# A nanobody against the strand surface of a GNAT acetyltransferase

The site on this GNAT-family acetyltransferase from Bacillota poses a mixed chemical problem. Its strands expose aliphatic and aromatic side chains, with charged and polar groups close by. A binder has to cover the nonpolar surface while leaving those groups either a partner or access to water.

Target sequence: MNIQQWNTSLLAHESFVAVEGNKIVGFGDIDKTGYLDRLYVHKDAQGKGIATALCEKLENAVATTEIVTHASITAKPFFEKRGYVMLKEQQVFRKGIALTNYIMEKKK

Starting nanobody (VHH, 116 residues): QVQLQESGGGLVQAGGSLRLSCVASGRSISDDLMVWFRQAPGKERKFVAAINDESTVYAESVKGRFTISRDNAKNTVHLQMNSLKPEDTAVYYCHSINMDEKEEYWGKGTQVTVSS

A model of the two together, with the target as the first chain:
Amino acid sequence: MNIQQWNTSLLAHESFVAVEGNKIVGFGDIDKTGYLDRLYVHKDAQGKGIATALCEKLENAVATTEIVTHASITAKPFFEKRGYVMLKEQQVFRKGIALTNYIMEKKK
Amino acid sequence: QVQLQESGGGLVQAGGSLRLSCVASGRSISDDLMVWFRQAPGKERKFVAAINDESTVYAESVKGRFTISRDNAKNTVHLQMNSLKPEDTAVYYCHSINMDEKEEYWGKGTQVTVSS
């Protein structure tokens, strides 16, 4: 058994890139427990449904009954439209600034 | 000033291996999405592989043959290329994206030539 392959299988996130022509326009990442860790859309590609397409891939890539994410204030409405509900508001400290984010969950 | 410097390209026979490196200076790449692209003569630049932390994504044409990795202590990303084919011949570009700050940078590229 290849140890790199084993670690990838056990610790691997399911990750997706959105490519448009010759540039990256989005990236998404979800782990095997159903934690949606990253959802990125390039600033020049917003409003094209890329976040929706990435979320569809990410949510379908795991077999868990629930998906959890930590959403920013600006991302919260997007996740609400996708059927996520807020479980908790929290403060996180990033680069010396306290930011509000929301633990949000979607039950499949 | 952020710079990405690729190295490790060259001429290799089909079936052979090369290891590309991309060394970043001017900022840490530990929080970046790191990407390899390649451009064959007369073709568009195309996605090869990406890494964020330890999560990796590969183009279908290179899965199982190429491995992307990073060494944050050396501010470096690598592309191990095995079982090389003539169609892998291209200039390979390192690309960094800081998804939080919305900043991106390109390297100048390194030539890989696979002879049959």
């Amino acid at each position: 058994m290849n140890i790199q392959q084993w670690n990838t299988s056990l610790l691997a996130h399911e990750s997706f890139v959105a490519v448009e022509g010759n540039k990256i326009v989005g990236f998404g990442d979800i782990d095997k427990t159903g934690y949606l860790d990253r959802l990125y859309v390039h600033k020049d590609a917003q409003g094209k449904g890329i976040a929706t397409a990435l979320c569809e891939k990410l949510e379908n890539a795991v077999a868990t009954t629930e998906i959890v994410t930590h959403a920013s204030i600006t991302a919260k409405p997007f996740f609400e439209k996708r059927g996520y509900v807020m479980l908790k508001e929290q403060q996180v400290f990033r680069k010396g600034i306290a930011l509000t984010n929301y633990i949000m969950e979607k039950k499949k | 000033q952020v710079q990405l410097q690729e190295s490790g390209g060259g001429l290799v026979q089909a079936g052979g291996s090369l290891r590309l490196s991309c060394v970043a200076s001017g900022r840490s790449i530990s929080d970046d999405l790191m990407v390899w692209f390649r451009q064959a003569p007369g073709k568009e630049r195309k996605f090869v592989a990406a890494i964020n932390d330890e999560s990796t994504v590969y183009a279908e044409s290179v899965k199982g043959r190429f491995t992307i990795s990073r060494d944050n202590a050396k501010n470096t990303v690598h592309l191990q290329m095995n079982s090389l084919k003539p169609e892998d011949t291209a200039v390979y570009y390192c690309h960094s994206i800081n998804m939080d700050e919305k900043e991106e940078y390109w390297g100048k590229g390194t030539q890989v030539t696979v002879s049959s």

Nothing here is measured experimentally; structures and binding effects alike are computational predictions. Residues are numbered sequentially along each chain, without an antibody numbering scheme.

In the starting model, the binder's framework residues F37 and F47 lie against target I24 and its neighbors, CDR1 and CDR2 meet target F27, and CDR3 reaches target R38, Y40, H42, R94 and K95. Each round makes replacements in the current lead, the best binder so far, which at first is the starting design.

## CDR2 and the middle of CDR3

Round 1 is S55R+E104N. Binder S55 in CDR2 hydrogen-bonds to target D29, and binder E104 in CDR3 to target H42. It seems from the prediction that the pair, placed in the current lead, is highly unfavorable to binding. The variant has no reliable modelled placement, so its contacts cannot be read. Either hydrogen bond may matter, but the two replacements cannot be judged separately.

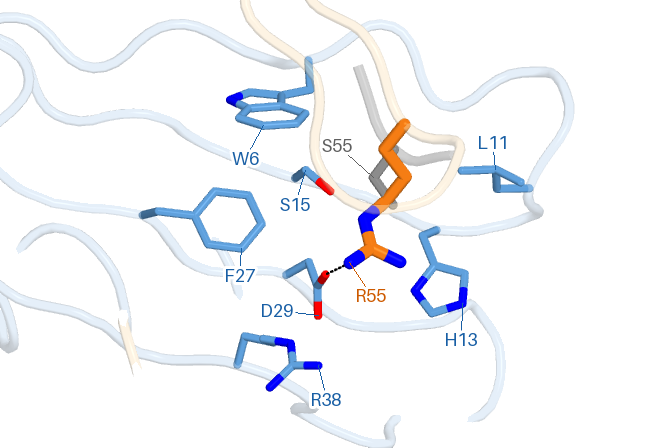
S55R is shown with the old side chain in gray, the new one in orange, and target residues including S15, D29 and R38 in blue. In every panel, a dashed line is a polar contact in that particular model; a bond that most other predictions lack is treated as absent in the text.

Round 2 is M99I, at a CDR3 methionine that rests against target F27, R38 and Y40. Bearing this replacement, the binder is predicted to bind much less strongly. No dependable complex emerges. Both side chains are nonpolar and similar in size, so shape is the likely issue: flexible methionine may fit where β-branched isoleucine cannot.

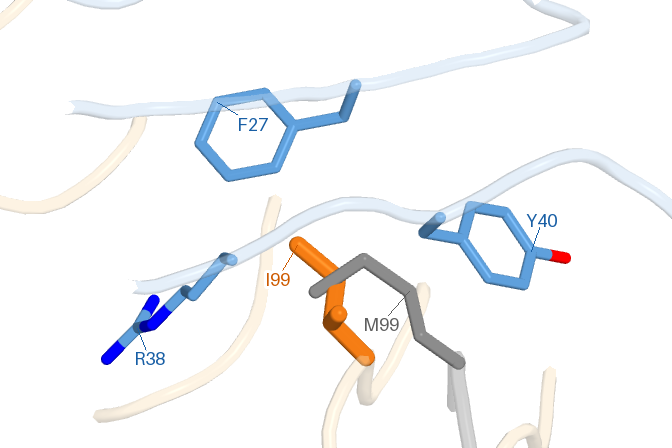
M99I is shown beside target F27, R38 and Y40.

Round 3 is V57I+M99I. Binder V57 in CDR2 touches target S15 and V17, while binder M99 contacts target F27, R38 and Y40. This variant may well bind far less tightly than the current lead, by the prediction. Its position on the target is unresolved. V57I does not rescue M99I, and its own effect stays unknown.

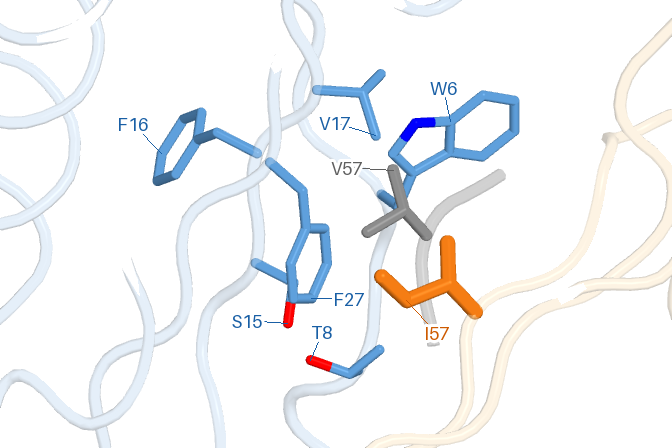
V57I is shown near target W6, S15, V17 and F27.

Round 4 is D100E. Binder D100 forms salt bridges with target R38 and R94 and also leans on the latter. When D100E enters the current lead, computed binding declines sharply. The model offers no trustworthy new contacts. Because the charge is retained, the extra methylene probably misplaces the carboxylate or disturbs the loop. The starting design remains the current lead.

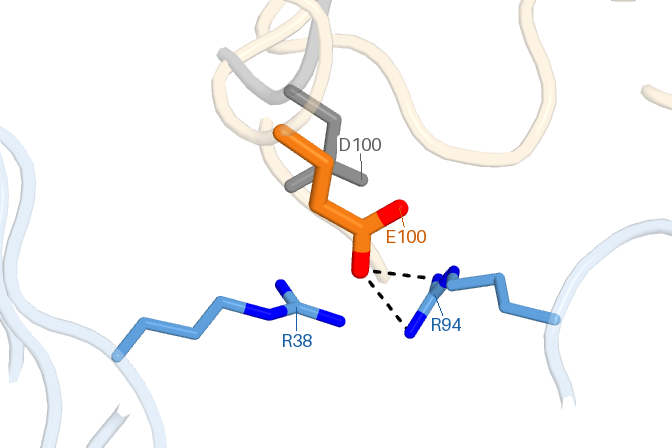
D100E is shown with target R38 and R94.

## The CDR3 edge near target K43

Round 5 is K102Q. Binder K102 only grazes target Y40, V41, K43 and Q46. After K102Q, the binder is expected to show a gain in affinity, and this variant becomes the current lead.

The glutamine hydrogen-bonds to the backbone of target V41 and K43 and settles against K43. A neutral amide can both donate and accept hydrogen bonds, which suits exposed backbone. Removing a positive charge from beside a target lysine may help as well.

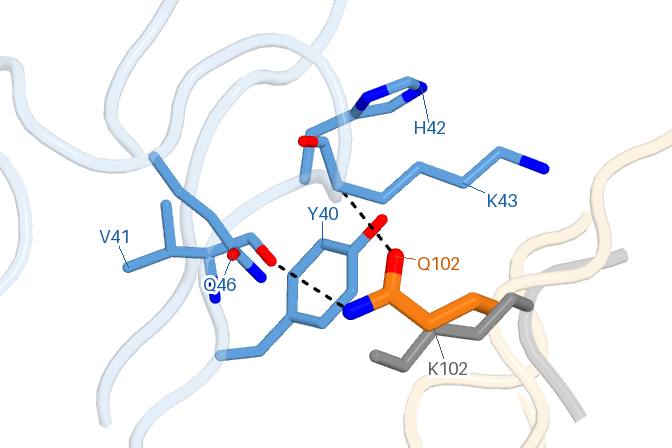
K102Q is shown alongside target Y40, V41, H42, K43 and Q46.

## CDR2 and the acidic residues of CDR3

Round 6 is V57F, at the valine that contacts target S15 and V17. Placed in the current lead, V57F seems unfavorable to predicted binding and is not kept.

The ring reaches target Q4, W6 and V17. Elsewhere, binder F47 loses its contacts with target V17 and V19, and binder Q102 no longer rests on target K43. The larger side chain may shift the whole binder, gaining local contact at the expense of packing farther away.

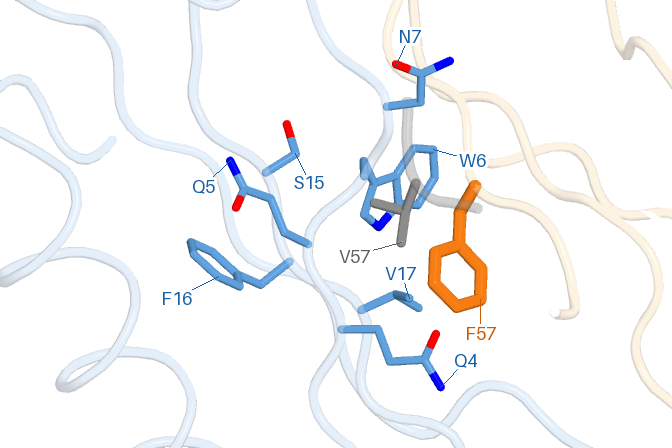
V57F is shown among target Q4, W6, S15 and V17.

Round 7 is E54Y+E104D. Binder E54 lies at the margin of target H13, and binder E104 hydrogen-bonds to target H42. With both replacements, the binder is modelled to bind much less strongly.

The tyrosine lies against target H13 and D37 and hydrogen-bonds to D37, but the shorter aspartate hardly reaches target H42. Binder D100 gains packing against target R94 while losing its salt bridge to target R38. The polar losses in CDR3 plausibly outweigh the added contacts, though neither replacement is isolated.

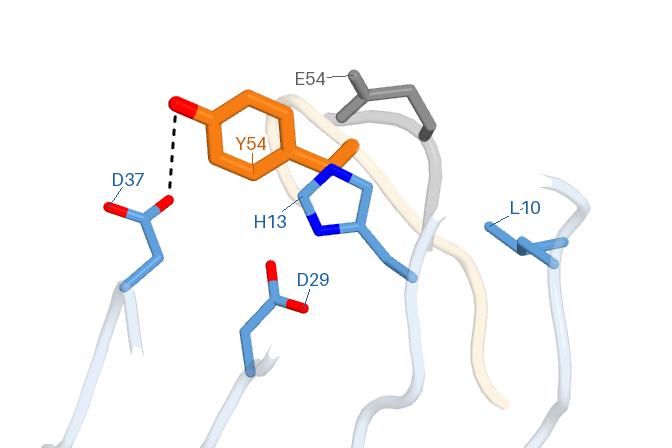
E54Y is shown near target L10, H13, D29 and D37.

Round 8 is N52H+S55D. Binder N52 sits against target F27, and binder S55 hydrogen-bonds to target D29. On the computed evidence, the variant may well bind far less tightly than the current lead. It finds no convincing position. Repulsion between the new carboxylate and target D29 is one possibility, but this pair alone cannot establish it.

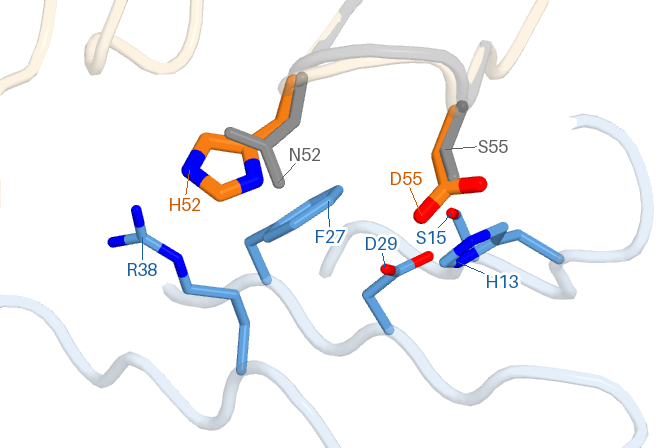
N52H+S55D is laid onto the earlier design's pose, near target H13, S15, F27, D29 and R38.

Round 9 is S55D+V57F, changing the serine bonded to target D29 and the valine touching target S15 and V17. When these are introduced into the current lead, predicted binding declines steeply. The arrangement of the complex is uncertain. The loss exceeds that of V57F alone, which points to an added cost from S55D.

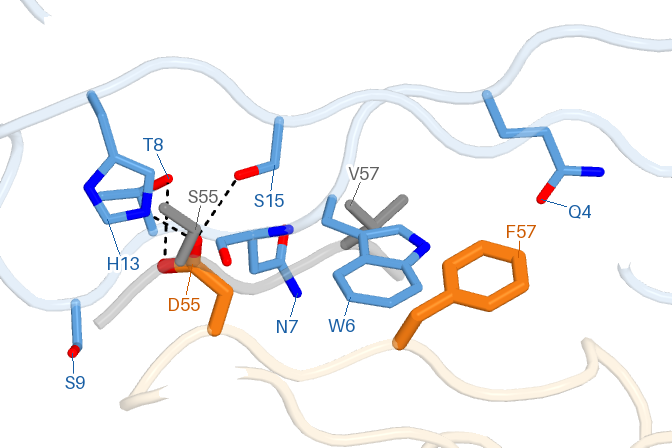
S55D+V57F is shown with target Q4, W6, H13 and S15.

Round 10 is S55I, which exchanges the hydroxyl bonded to target D29 for a branched hydrocarbon. After S55I, the binder is expected to show a large loss in affinity. No reliable contacts can be assigned. Isoleucine is uncharged, so repulsion cannot be the whole story at this position; added bulk or the missing hydroxyl is a more general explanation.

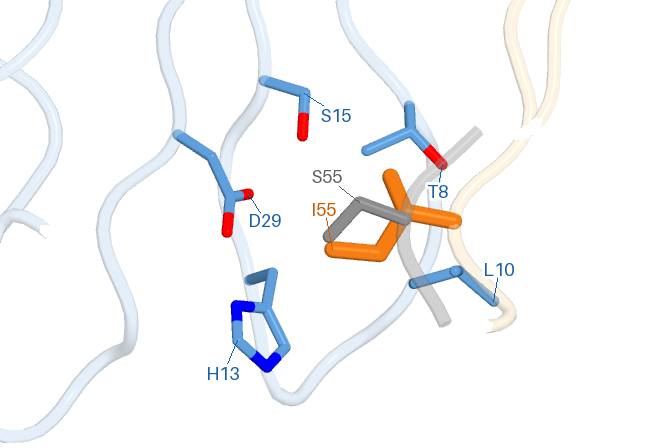
S55I is shown near target L10, H13, S15 and D29.

Round 11 is S55E+D100L. In the current lead, binder S55 bonds to target D29 and binder D100 forms a salt bridge with target R38. The combination seems strongly unfavorable to modelled binding. The binder cannot be placed with confidence. A longer acid near target D29 and a leucine unable to pair with target R38 could each contribute.

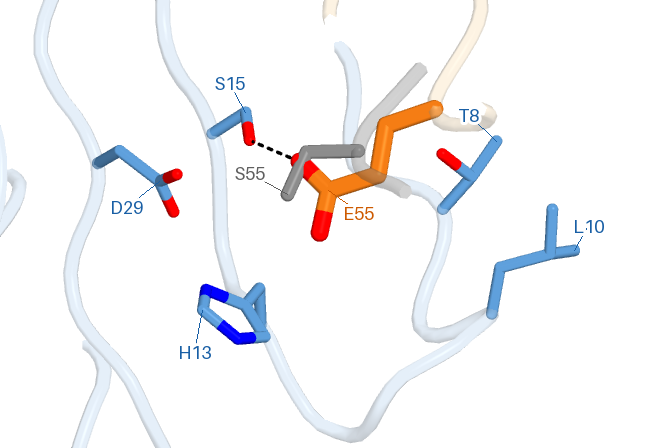
S55E is shown near target T8, H13, S15 and D29.

Round 12 is N52H, at the asparagine lying against target F27. Bearing N52H, the binder is predicted to bind with about unchanged strength, and the current lead keeps its asparagine. Histidine makes the same contact with target F27, suggesting that either planar polar group can serve. This also makes N52H an unlikely sole cause of the loss in round 8.

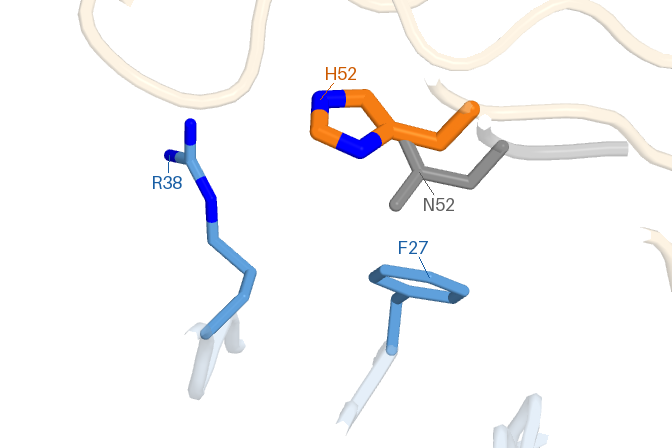
N52H is shown beside target F27 and R38.

Round 13 is S55D, again removing the hydroxyl that bonds to target D29. Taken alone, S55D may well bind far less tightly than the current lead, according to the prediction. No well-defined complex results.

This replacement is enough to account for the losses in rounds 8 and 9. Every residue tried at binder position 55, whether basic, acidic or nonpolar, is larger than serine and lacks its hydroxyl. The position probably needs a small hydrogen-bonding group.

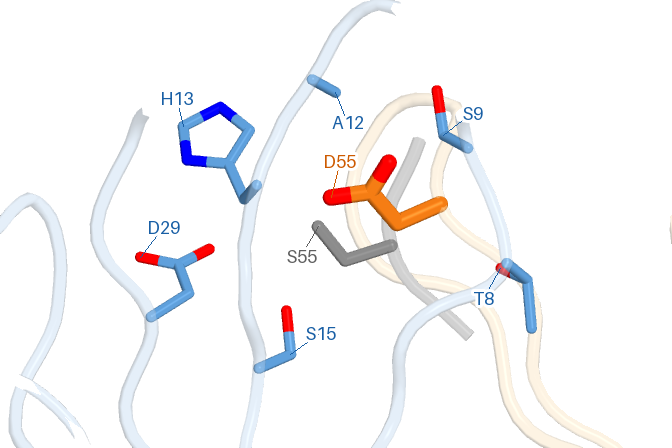
S55D is shown among target T8, A12, H13, S15 and D29.

## The strand face around target W6, I24 and F27

Round 14 is V35A+V57F. Binder V35 in CDR1 rests on target I24, and binder V57 on target S15 and V17. When both are introduced, predicted binding improves, and the variant becomes the current lead, with K102Q retained.

The alanine only brushes target I24, while the phenylalanine spreads across target Q5, W6, S15, F16, V17 and F27. Binder L33 gains contact with target I24, binder E54 meets target L11, and binder E101 adds a salt bridge to target R94. In exchange, binder F47 leaves target V17, and binder Q102 loses its hydrogen bonds to the backbone of target V41 and K43.

V57F alone lowers predicted binding in round 6, so context matters. The smaller residue at binder position 35 may let the nanobody settle in a way that accommodates the ring. V35A is not tested alone, however, and could bring a benefit of its own.

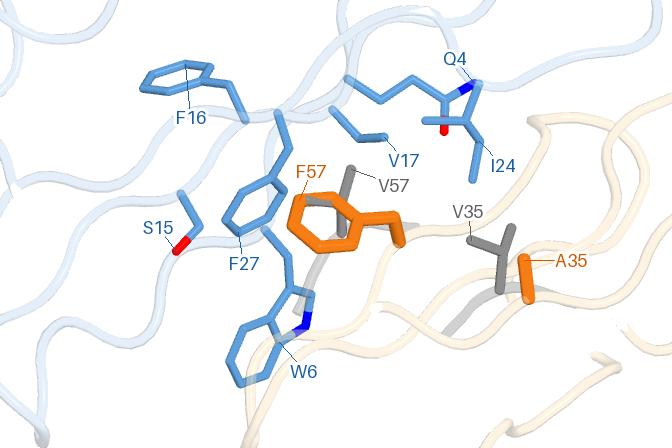
V35A+V57F is shown with target W6, S15, F16, V17, I24 and F27.

Round 15 is F57N+M99L. Binder F57 covers the patch around target W6 and V17, and binder M99 touches target F27, R38 and Y40. After these replacements, the binder is expected to show a large loss in affinity relative to the current lead.

The asparagine hydrogen-bonds to the backbone of target Q5 and keeps contact with target W6 and V17, while leucine retains methionine's partners. Binder E54 loses target L11, and binder S55 loses the hydrogen bond it makes to target S15 in the current lead. Reduced nonpolar coverage at position 57 is a plausible cause, but leucine's branching may also cost something.

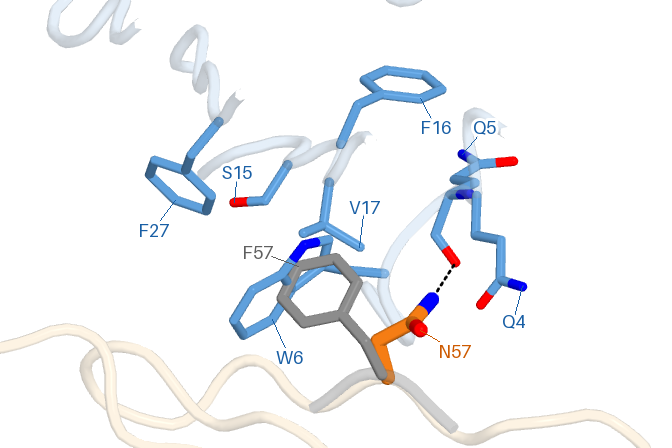
F57N is shown near target Q5, W6, S15, V17 and F27.

Round 16 is L33I, at a CDR1 leucine that spans target I24 and F27. In the current lead, L33I seems highly unfavorable to computed binding. Isoleucine keeps the contact with target F27 but loses target I24. Moving the branch toward the backbone probably spoils the fit, which may matter especially when binder A35 offers target I24 so little cover.

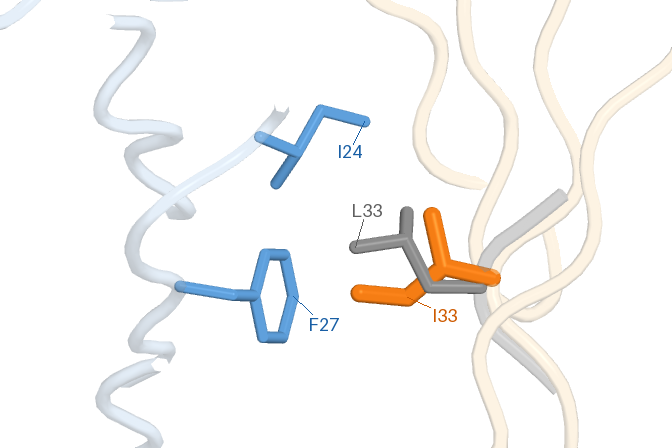
L33I is shown with target I24 and F27.

Round 17 is F57V+Q102E. Binder F57 lies across the patch around target W6, whereas binder Q102 now only skims target Y40, V41 and K43. Bearing both replacements, the binder is predicted to bind less strongly, and the current lead stands.

The valine touches target Q4, W6, S15 and V17 but does not reach target Q5, F16 or F27. The glutamate makes only marginal contact with target K43. The result fits a useful role for the ring alongside binder A35, although Q102E may share responsibility.

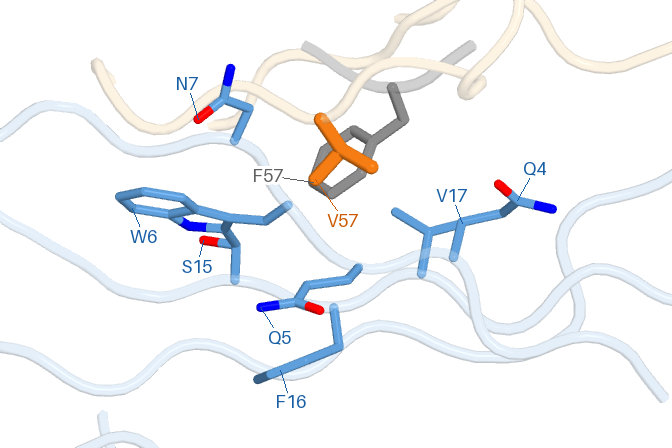
F57V is shown among target Q4, Q5, W6, S15, F16 and V17.

## The whole interface

The best design overall comes from round 14 and carries V35A+V57F+K102Q. It is predicted to bind far better than the starting nanobody, with moderate confidence in the modelled interface.

Final sequence: QVQLQESGGGLVQAGGSLRLSCVASGRSISDDLMAWFRQAPGKERKFVAAINDESTFYAESVKGRFTISRDNAKNTVHLQMNSLKPEDTAVYYCHSINMDEQEEYWGKGTQVTVSS

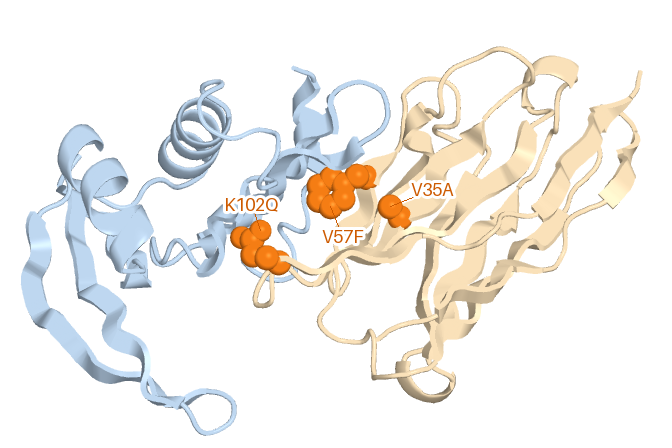
The final complex is shown with the target in pale blue, the binder in pale orange, and the side chains of V35A+V57F+K102Q as orange spheres.

The predictions favor a closely fitted nonpolar center. Binder L33, F37, F47 and I97 surround target I24, while binder M99 lies against target F27, R38 and Y40. Leucine at 33 and methionine at 99 are both strongly preferred to isoleucine. Phenylalanine at binder position 57 covers the region around target W6, but it is favored only with alanine at 35.

Around that center, the predictions favor polar groups of suitable reach. These are serine at binder position 55, bonded to target S15 in the final model, and aspartate at 100, which rests on target R94 and makes a backbone hydrogen bond with it. Binder E101 pairs with target R94 and K95, and binder E104 bonds to target H42, though neither is tested alone. Glutamine is preferred to lysine at binder position 102, and position 52 accepts asparagine or histidine.

The changes to avoid, by these predictions, are larger side chains at binder position 55, β-branching at 33 or 99, a longer acid at 100, and phenylalanine at 57 while valine remains at 35.